Reading a nanobody interface on bacterial HPr

We begin with a histidine, sitting in a loop just before a helix. It belongs to our target, HPr, the bacterial phosphocarrier protein that passes a phosphoryl group from one protein to another. Nearby, a second helix displays isoleucine, leucine and threonine side chains around an aspartate, and our nanobody is modelled across both features.

Here is the target: MAYSDKDISKDAVIVNELGLHARSAAKIAEVARHAKSNVWIIKGSEKVDAKSIIDMLTLGCTKGSNITIKIDCQPDIEVLDRIVRLVESGFGE

And here is the starting nanobody: QLQLVESGGGLVQAGGSMRLSCAASRNYIFIILGWHRQAPGKQRELVARIFEDLIKYADSVKGRFTISRDNTKNTVYLQMNSLKVEDTAVYYCAAVDKTEAERYWGQGTQVTVSS

Every structure and binding outcome here is predicted, and none is measured. Residues are numbered sequentially along each chain, without an antibody numbering scheme. We compare each mutant with the parent sequence, meaning the best design so far.

1. I32W comes out far behind in the prediction. In the parent sequence, Ile32 of CDR1 rests against Leu57 on the target helix, whereas the tryptophan mutant cannot be placed on the target with confidence. The indole ring may simply be too large for this spot, so we keep isoleucine.

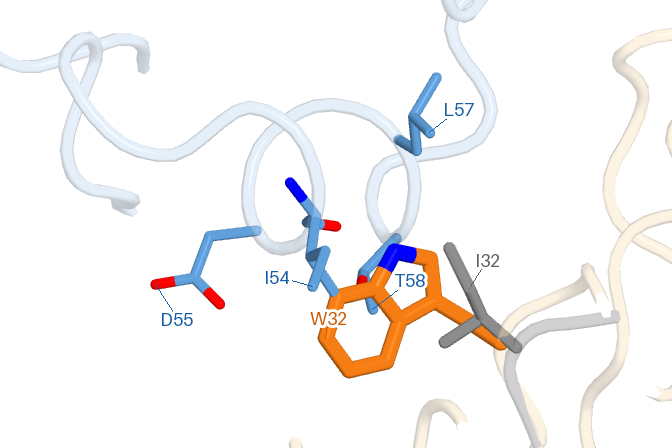
I32W laid onto the parent's pose, with the old side chain in gray, the new one in orange, and target residues Ile54, Asp55, Leu57 and Thr58 in blue. Only one of the repeated predictions is pictured each time, with dashes for its possible hydrogen bonds; the text goes by what most predictions agree on, which may be fewer bonds.

2. A101I, in CDR3, is a large predicted loss. The alanine nestles against Gly19, Leu20 and Thr62 in the target's loops, and with isoleucine no reliable arrangement of the complex emerges. A space that suits a methyl group probably has little room for a branched side chain.

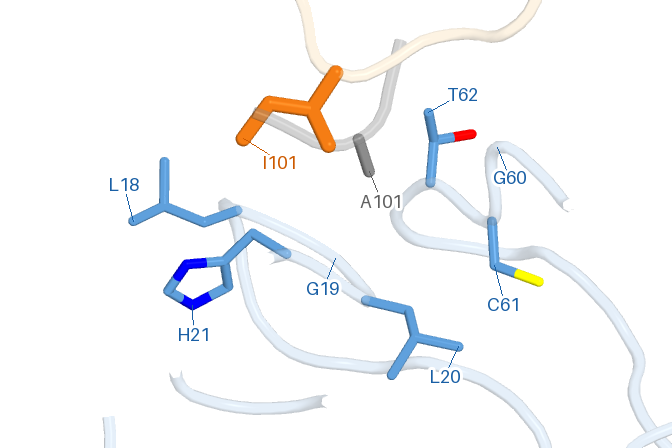
A101I among target residues Leu18 to His21 and Gly60 to Thr62.

3. F51T+K56R, a pair in CDR2, gives a poorer predicted binder. Thr51 still meets the target's Ile54, as phenylalanine does. Arg56, however, trades the lysine's salt bridge with target Asp55 for a hydrogen bond to the backbone of target Lys47. Losing either the charge pair or the aromatic surface could be responsible, and this mutant cannot separate them.

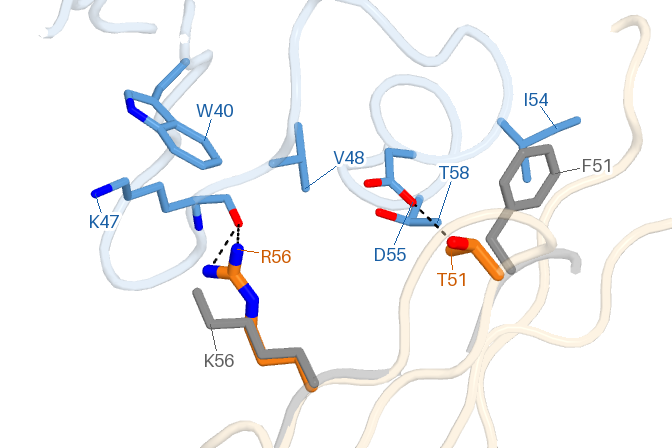
F51T+K56R near target Lys47, Ile54 and Asp55, with the old binder laid onto the new pose.

4. K98P comes out ahead in the prediction. This CDR3 position makes a main-chain hydrogen bond with the backbone of target Ala22 both before and after, so the contacts do not explain the gain. Proline restricts the backbone and may hold the loop in a suitable shape. We carry Pro98 forward.

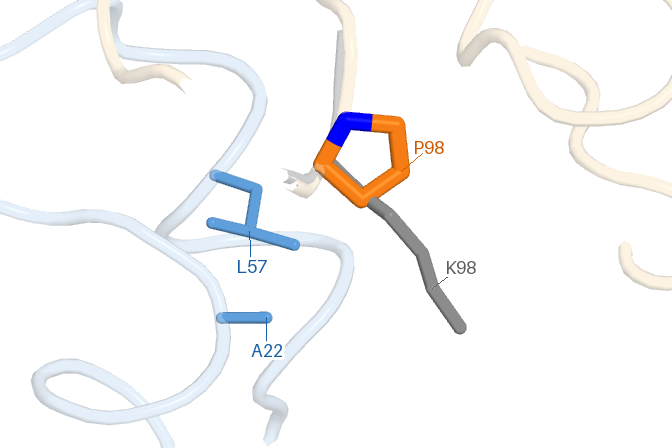
K98P beside target Ala22 and Leu57.

5. R49Y+R103S is predicted to be very harmful. Consider what these arginines do in the parent sequence. Arg49, in CDR2, forms a salt bridge with the target's Asp55 and lies against its Ile54 and Thr58. Arg103, in CDR3, pairs with target Glu46, hydrogen-bonds to the backbone of Thr58 and Leu59, and leans on Leu59, though it sits near the target's positive Lys43. With both replaced, the nanobody finds no dependable placement, and we cannot divide the blame between them.

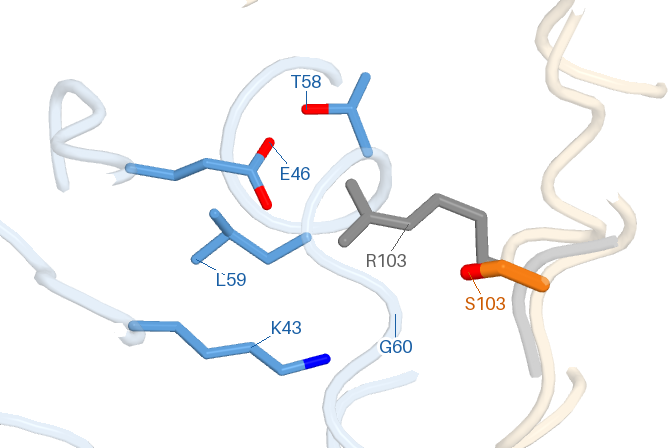
R103S laid onto the parent's pose, near target Lys43, Glu46, Thr58 and Leu59.

6. A101G is inferior by the score. Removing the methyl group gives up the packing against target Gly19, Leu20 and Thr62, while a backbone hydrogen bond to target Leu18 appears. That bond apparently fails to make up for the lost packing, or for the extra flexibility of glycine.

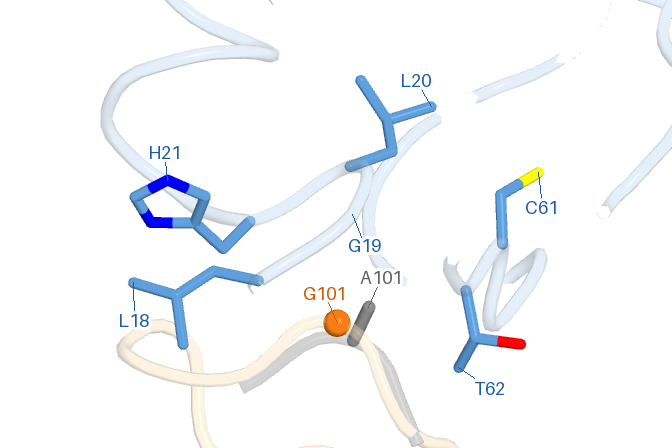
A101G with target Leu18, Gly19, Leu20 and Thr62.

7. With E100T we get a predicted gain. Glu100 in CDR3 only grazes the target's His21, our opening histidine, and threonine brushes that residue along with Leu18 and Thr62. Next door, the binder's Ala101 exchanges its contact with target Gly19 for one with His21. A subtle reseating of the loop or the removal of a charge might help, but such light contacts leave the cause open. Thr100 joins the parent sequence.

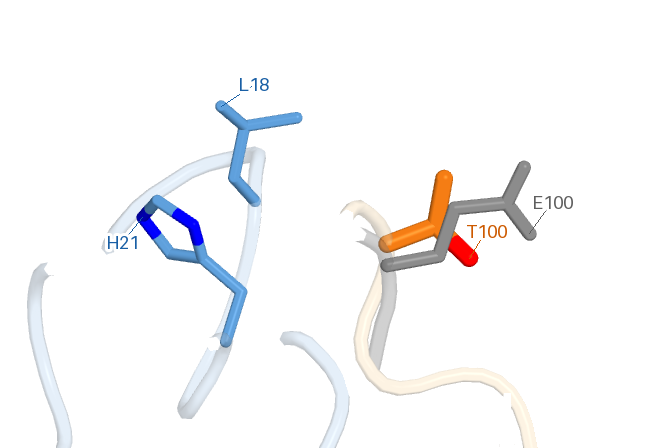
E100T beside target Leu18 and His21.

8. I32V is predicted to be harmless, finishing about level. The shorter valine still reaches target Leu57, and the binder's Val96 and Pro98 now touch that leucine too, perhaps compensating for the missing carbon. With no clear advantage, the parent sequence keeps Ile32.

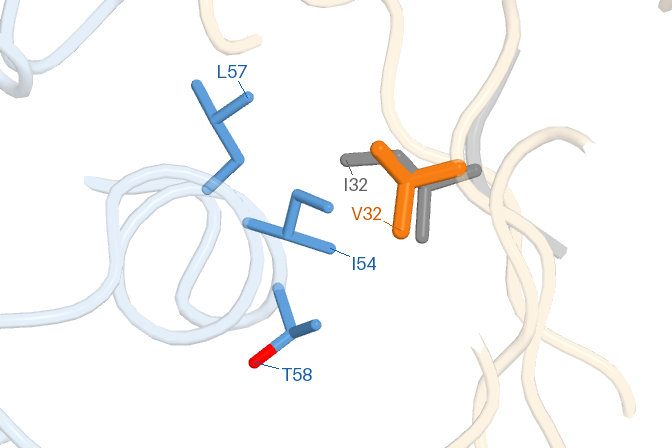
I32V facing target Ile54, Leu57 and Thr58.

9. K56H makes a much poorer predicted binder. Lys56 lies against target Asp55 and forms a salt bridge with it, whereas histidine hardly reaches it. Histidine is shorter and mostly uncharged at neutral pH. Together with the earlier arginine, which also lacks the bridge, this suggests that the position needs a well-placed positive charge.

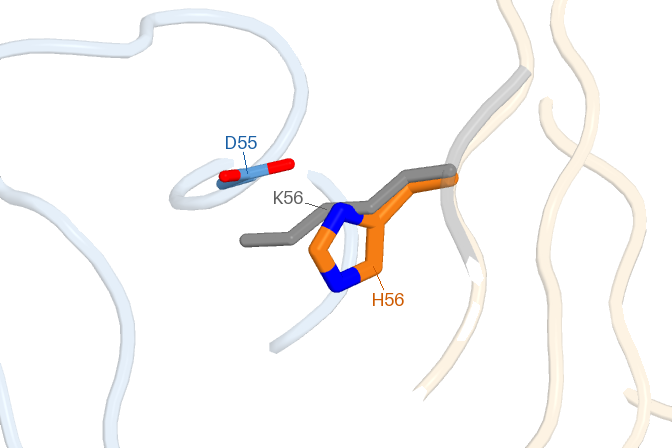
K56H opposite target Asp55.

10. A101L falls far behind in the prediction. Leucine keeps alanine's contacts with target Leu20 and His21 and adds Gly19 and Gly60, while the binder's Ile32 picks up target Thr58 and its Arg103 picks up Gly60. But binder Pro98 loses its backbone hydrogen bond to target Ala22, and binder Arg49 loses touch with Thr58. The added bulk seems to displace the loop, at a cost the new contacts do not repay.

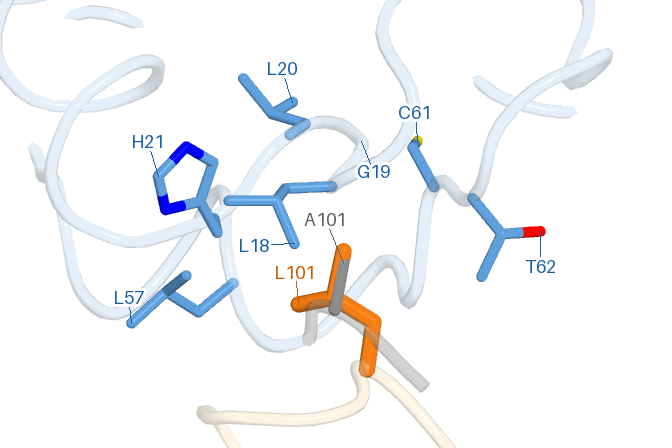
A101L among target Gly19, Leu20, His21 and Thr62.

11. P98L is a predicted loss. Leucine reaches target Leu57, but the backbone hydrogen bond to Ala22 disappears. The binder's Ala101 also comes away from target Leu20 and His21, and its Arg49 from target Thr58. We can infer that loop shape matters more here than an extra hydrophobic contact, and proline stays.

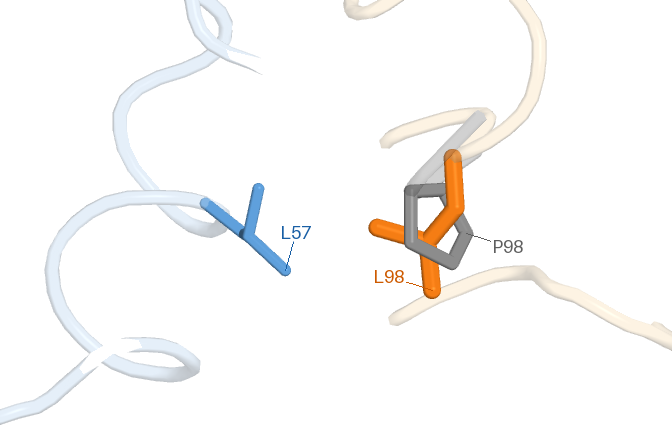
P98L next to target Leu57.

12. A101G, now in a parent sequence carrying Thr100, is far inferior by the score. Where alanine sits snugly against target Leu20 and His21, glycine only skims those two and Gly60, Cys61 and Thr62. Glycine therefore trails in both backgrounds, which suggests that the methyl group fills useful space.

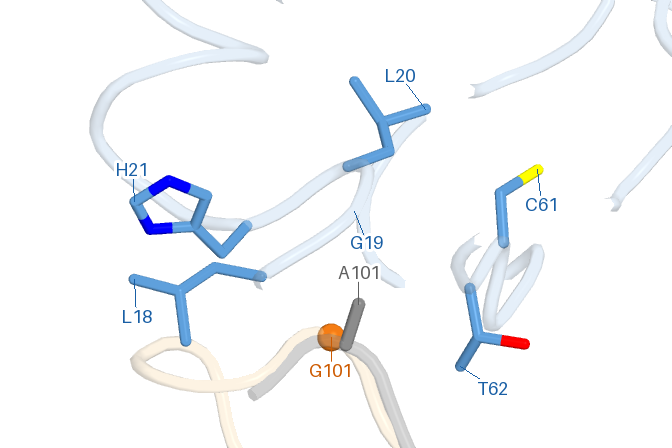
A101G in the Thr100 background, with target Leu20, His21, Cys61 and Thr62.

13. F30G+I32L, both in CDR1, yields a better predicted binder. Isoleucine meets only Leu57 on the target helix, whereas leucine spans Ile54, Leu57 and Thr58, and the binder's Val96 gains Leu57 as well. Position 30 has no consistent contact with the target as either phenylalanine or glycine. The broader packing is a tempting explanation, but glycine could also be changing the loop's shape. We carry both mutations forward without crediting either alone.

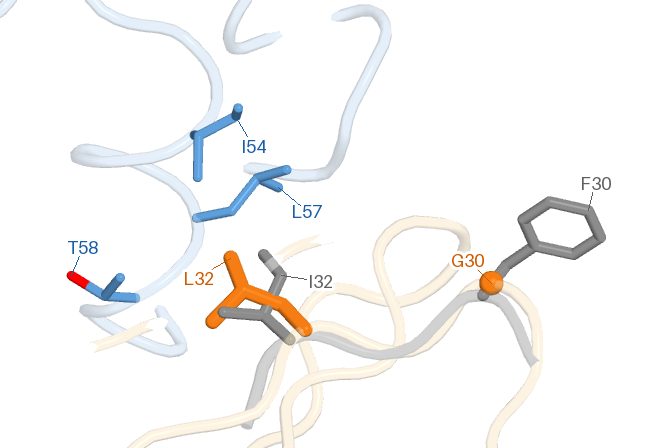
F30G+I32L with target Ile54, Leu57 and Thr58.

14. L32I+T100N comes out about even in the prediction. Ile32 retreats to target Leu57 alone, Asn100 makes the same glancing contacts as threonine, and the binder's Ala101 loses target His21. This cautions us against attributing the previous gain to leucine's wider reach, although the two mutations here could offset each other. The parent sequence is unchanged.

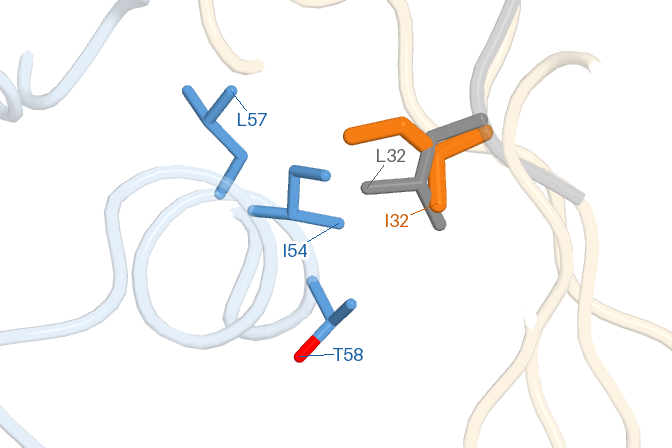
L32I facing target Ile54, Leu57 and Thr58.

15. R49K brings a large predicted loss. Lysine keeps the salt bridge to target Asp55 and the contact with Ile54, and it hydrogen-bonds to Thr58 where arginine lies against it. Yet the nanobody shifts. Its Phe51 gains target Ala22 and Leu57 and its Leu54 gains target Ile53, while its Gln43 leaves target Ser45 and its Val96 leaves Leu57 and Thr58. Charge alone seems insufficient, and arginine's longer reach and flat guanidinium group may help set the pose.

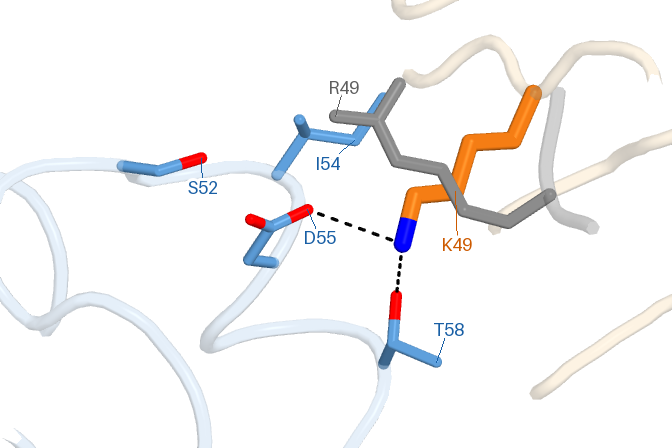
R49K near target Ser52, Ile54, Asp55 and Thr58.

16. A101Q is predicted to be strongly harmful. Glutamine adds target Gly19, Gly60 and Cys61 to alanine's contacts, but binder Pro98 loses its hydrogen bond to target Ala22, just as with A101L. The binder's Leu32 and Val96 also part from target Ile54 and Leu57, respectively. Since polar and hydrophobic replacements fare alike, size is the likely problem.

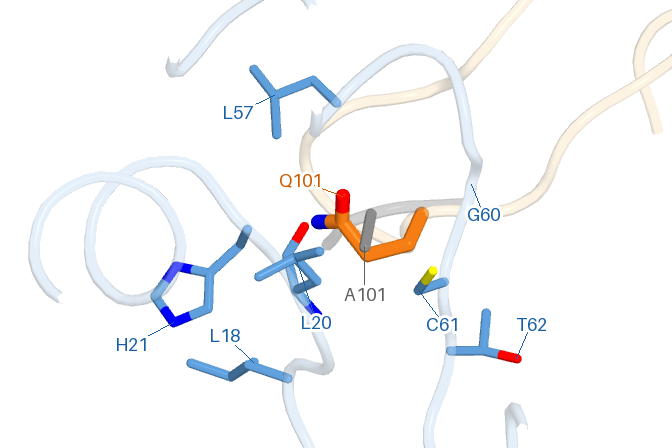
A101Q among target Leu20, His21, Gly60 and Cys61.

The best design overall is mutant 13, which carries F30G+I32L+K98P+E100T. It comes out far ahead of the start in the prediction, and its interface is modelled with confidence.

Here is its sequence: QLQLVESGGGLVQAGGSMRLSCAASRNYIGILLGWHRQAPGKQRELVARIFEDLIKYADSVKGRFTISRDNTKNTVYLQMNSLKVEDTAVYYCAAVDPTTAERYWGQGTQVTVSS

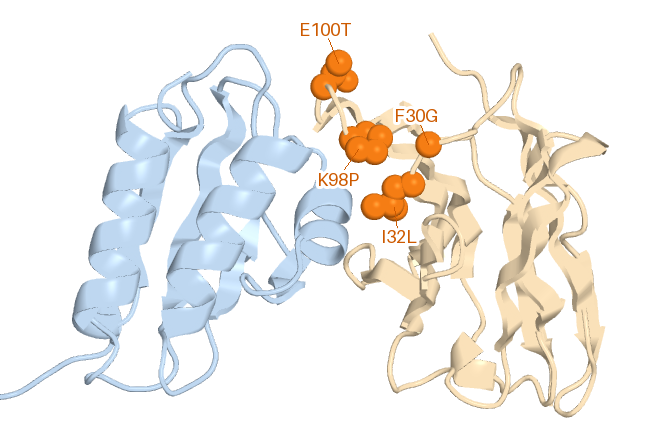
The final complex, with the target in pale blue, the binder in pale orange, and the side chains that differ from the start as orange spheres.

So what does this target want from a binder? The predictions favor positive side chains placed precisely against its acidic residues: Arg49 and Lys56 at target Asp55, and Arg103 at target Glu46, although Arg103 is changed only as part of a pair. Around the target's Ile54, Leu57 and Thr58, they favor a hydrophobic surface, supplied here by Phe51, Leu54, Val96 and a medium-sized aliphatic residue at binder position 32.

In CDR3, they favor proline at 98 with its backbone bond to target Ala22, a small neutral polar residue such as threonine at 100, and alanine at 101 against target Leu20 and His21. They argue against tryptophan at 32, lysine at 49, histidine at 56, leucine at 98, and either glycine or a bulky residue at 101. Above all, they disfavor extra contacts that come at the expense of the backbone bond to Ala22 or the overall pose.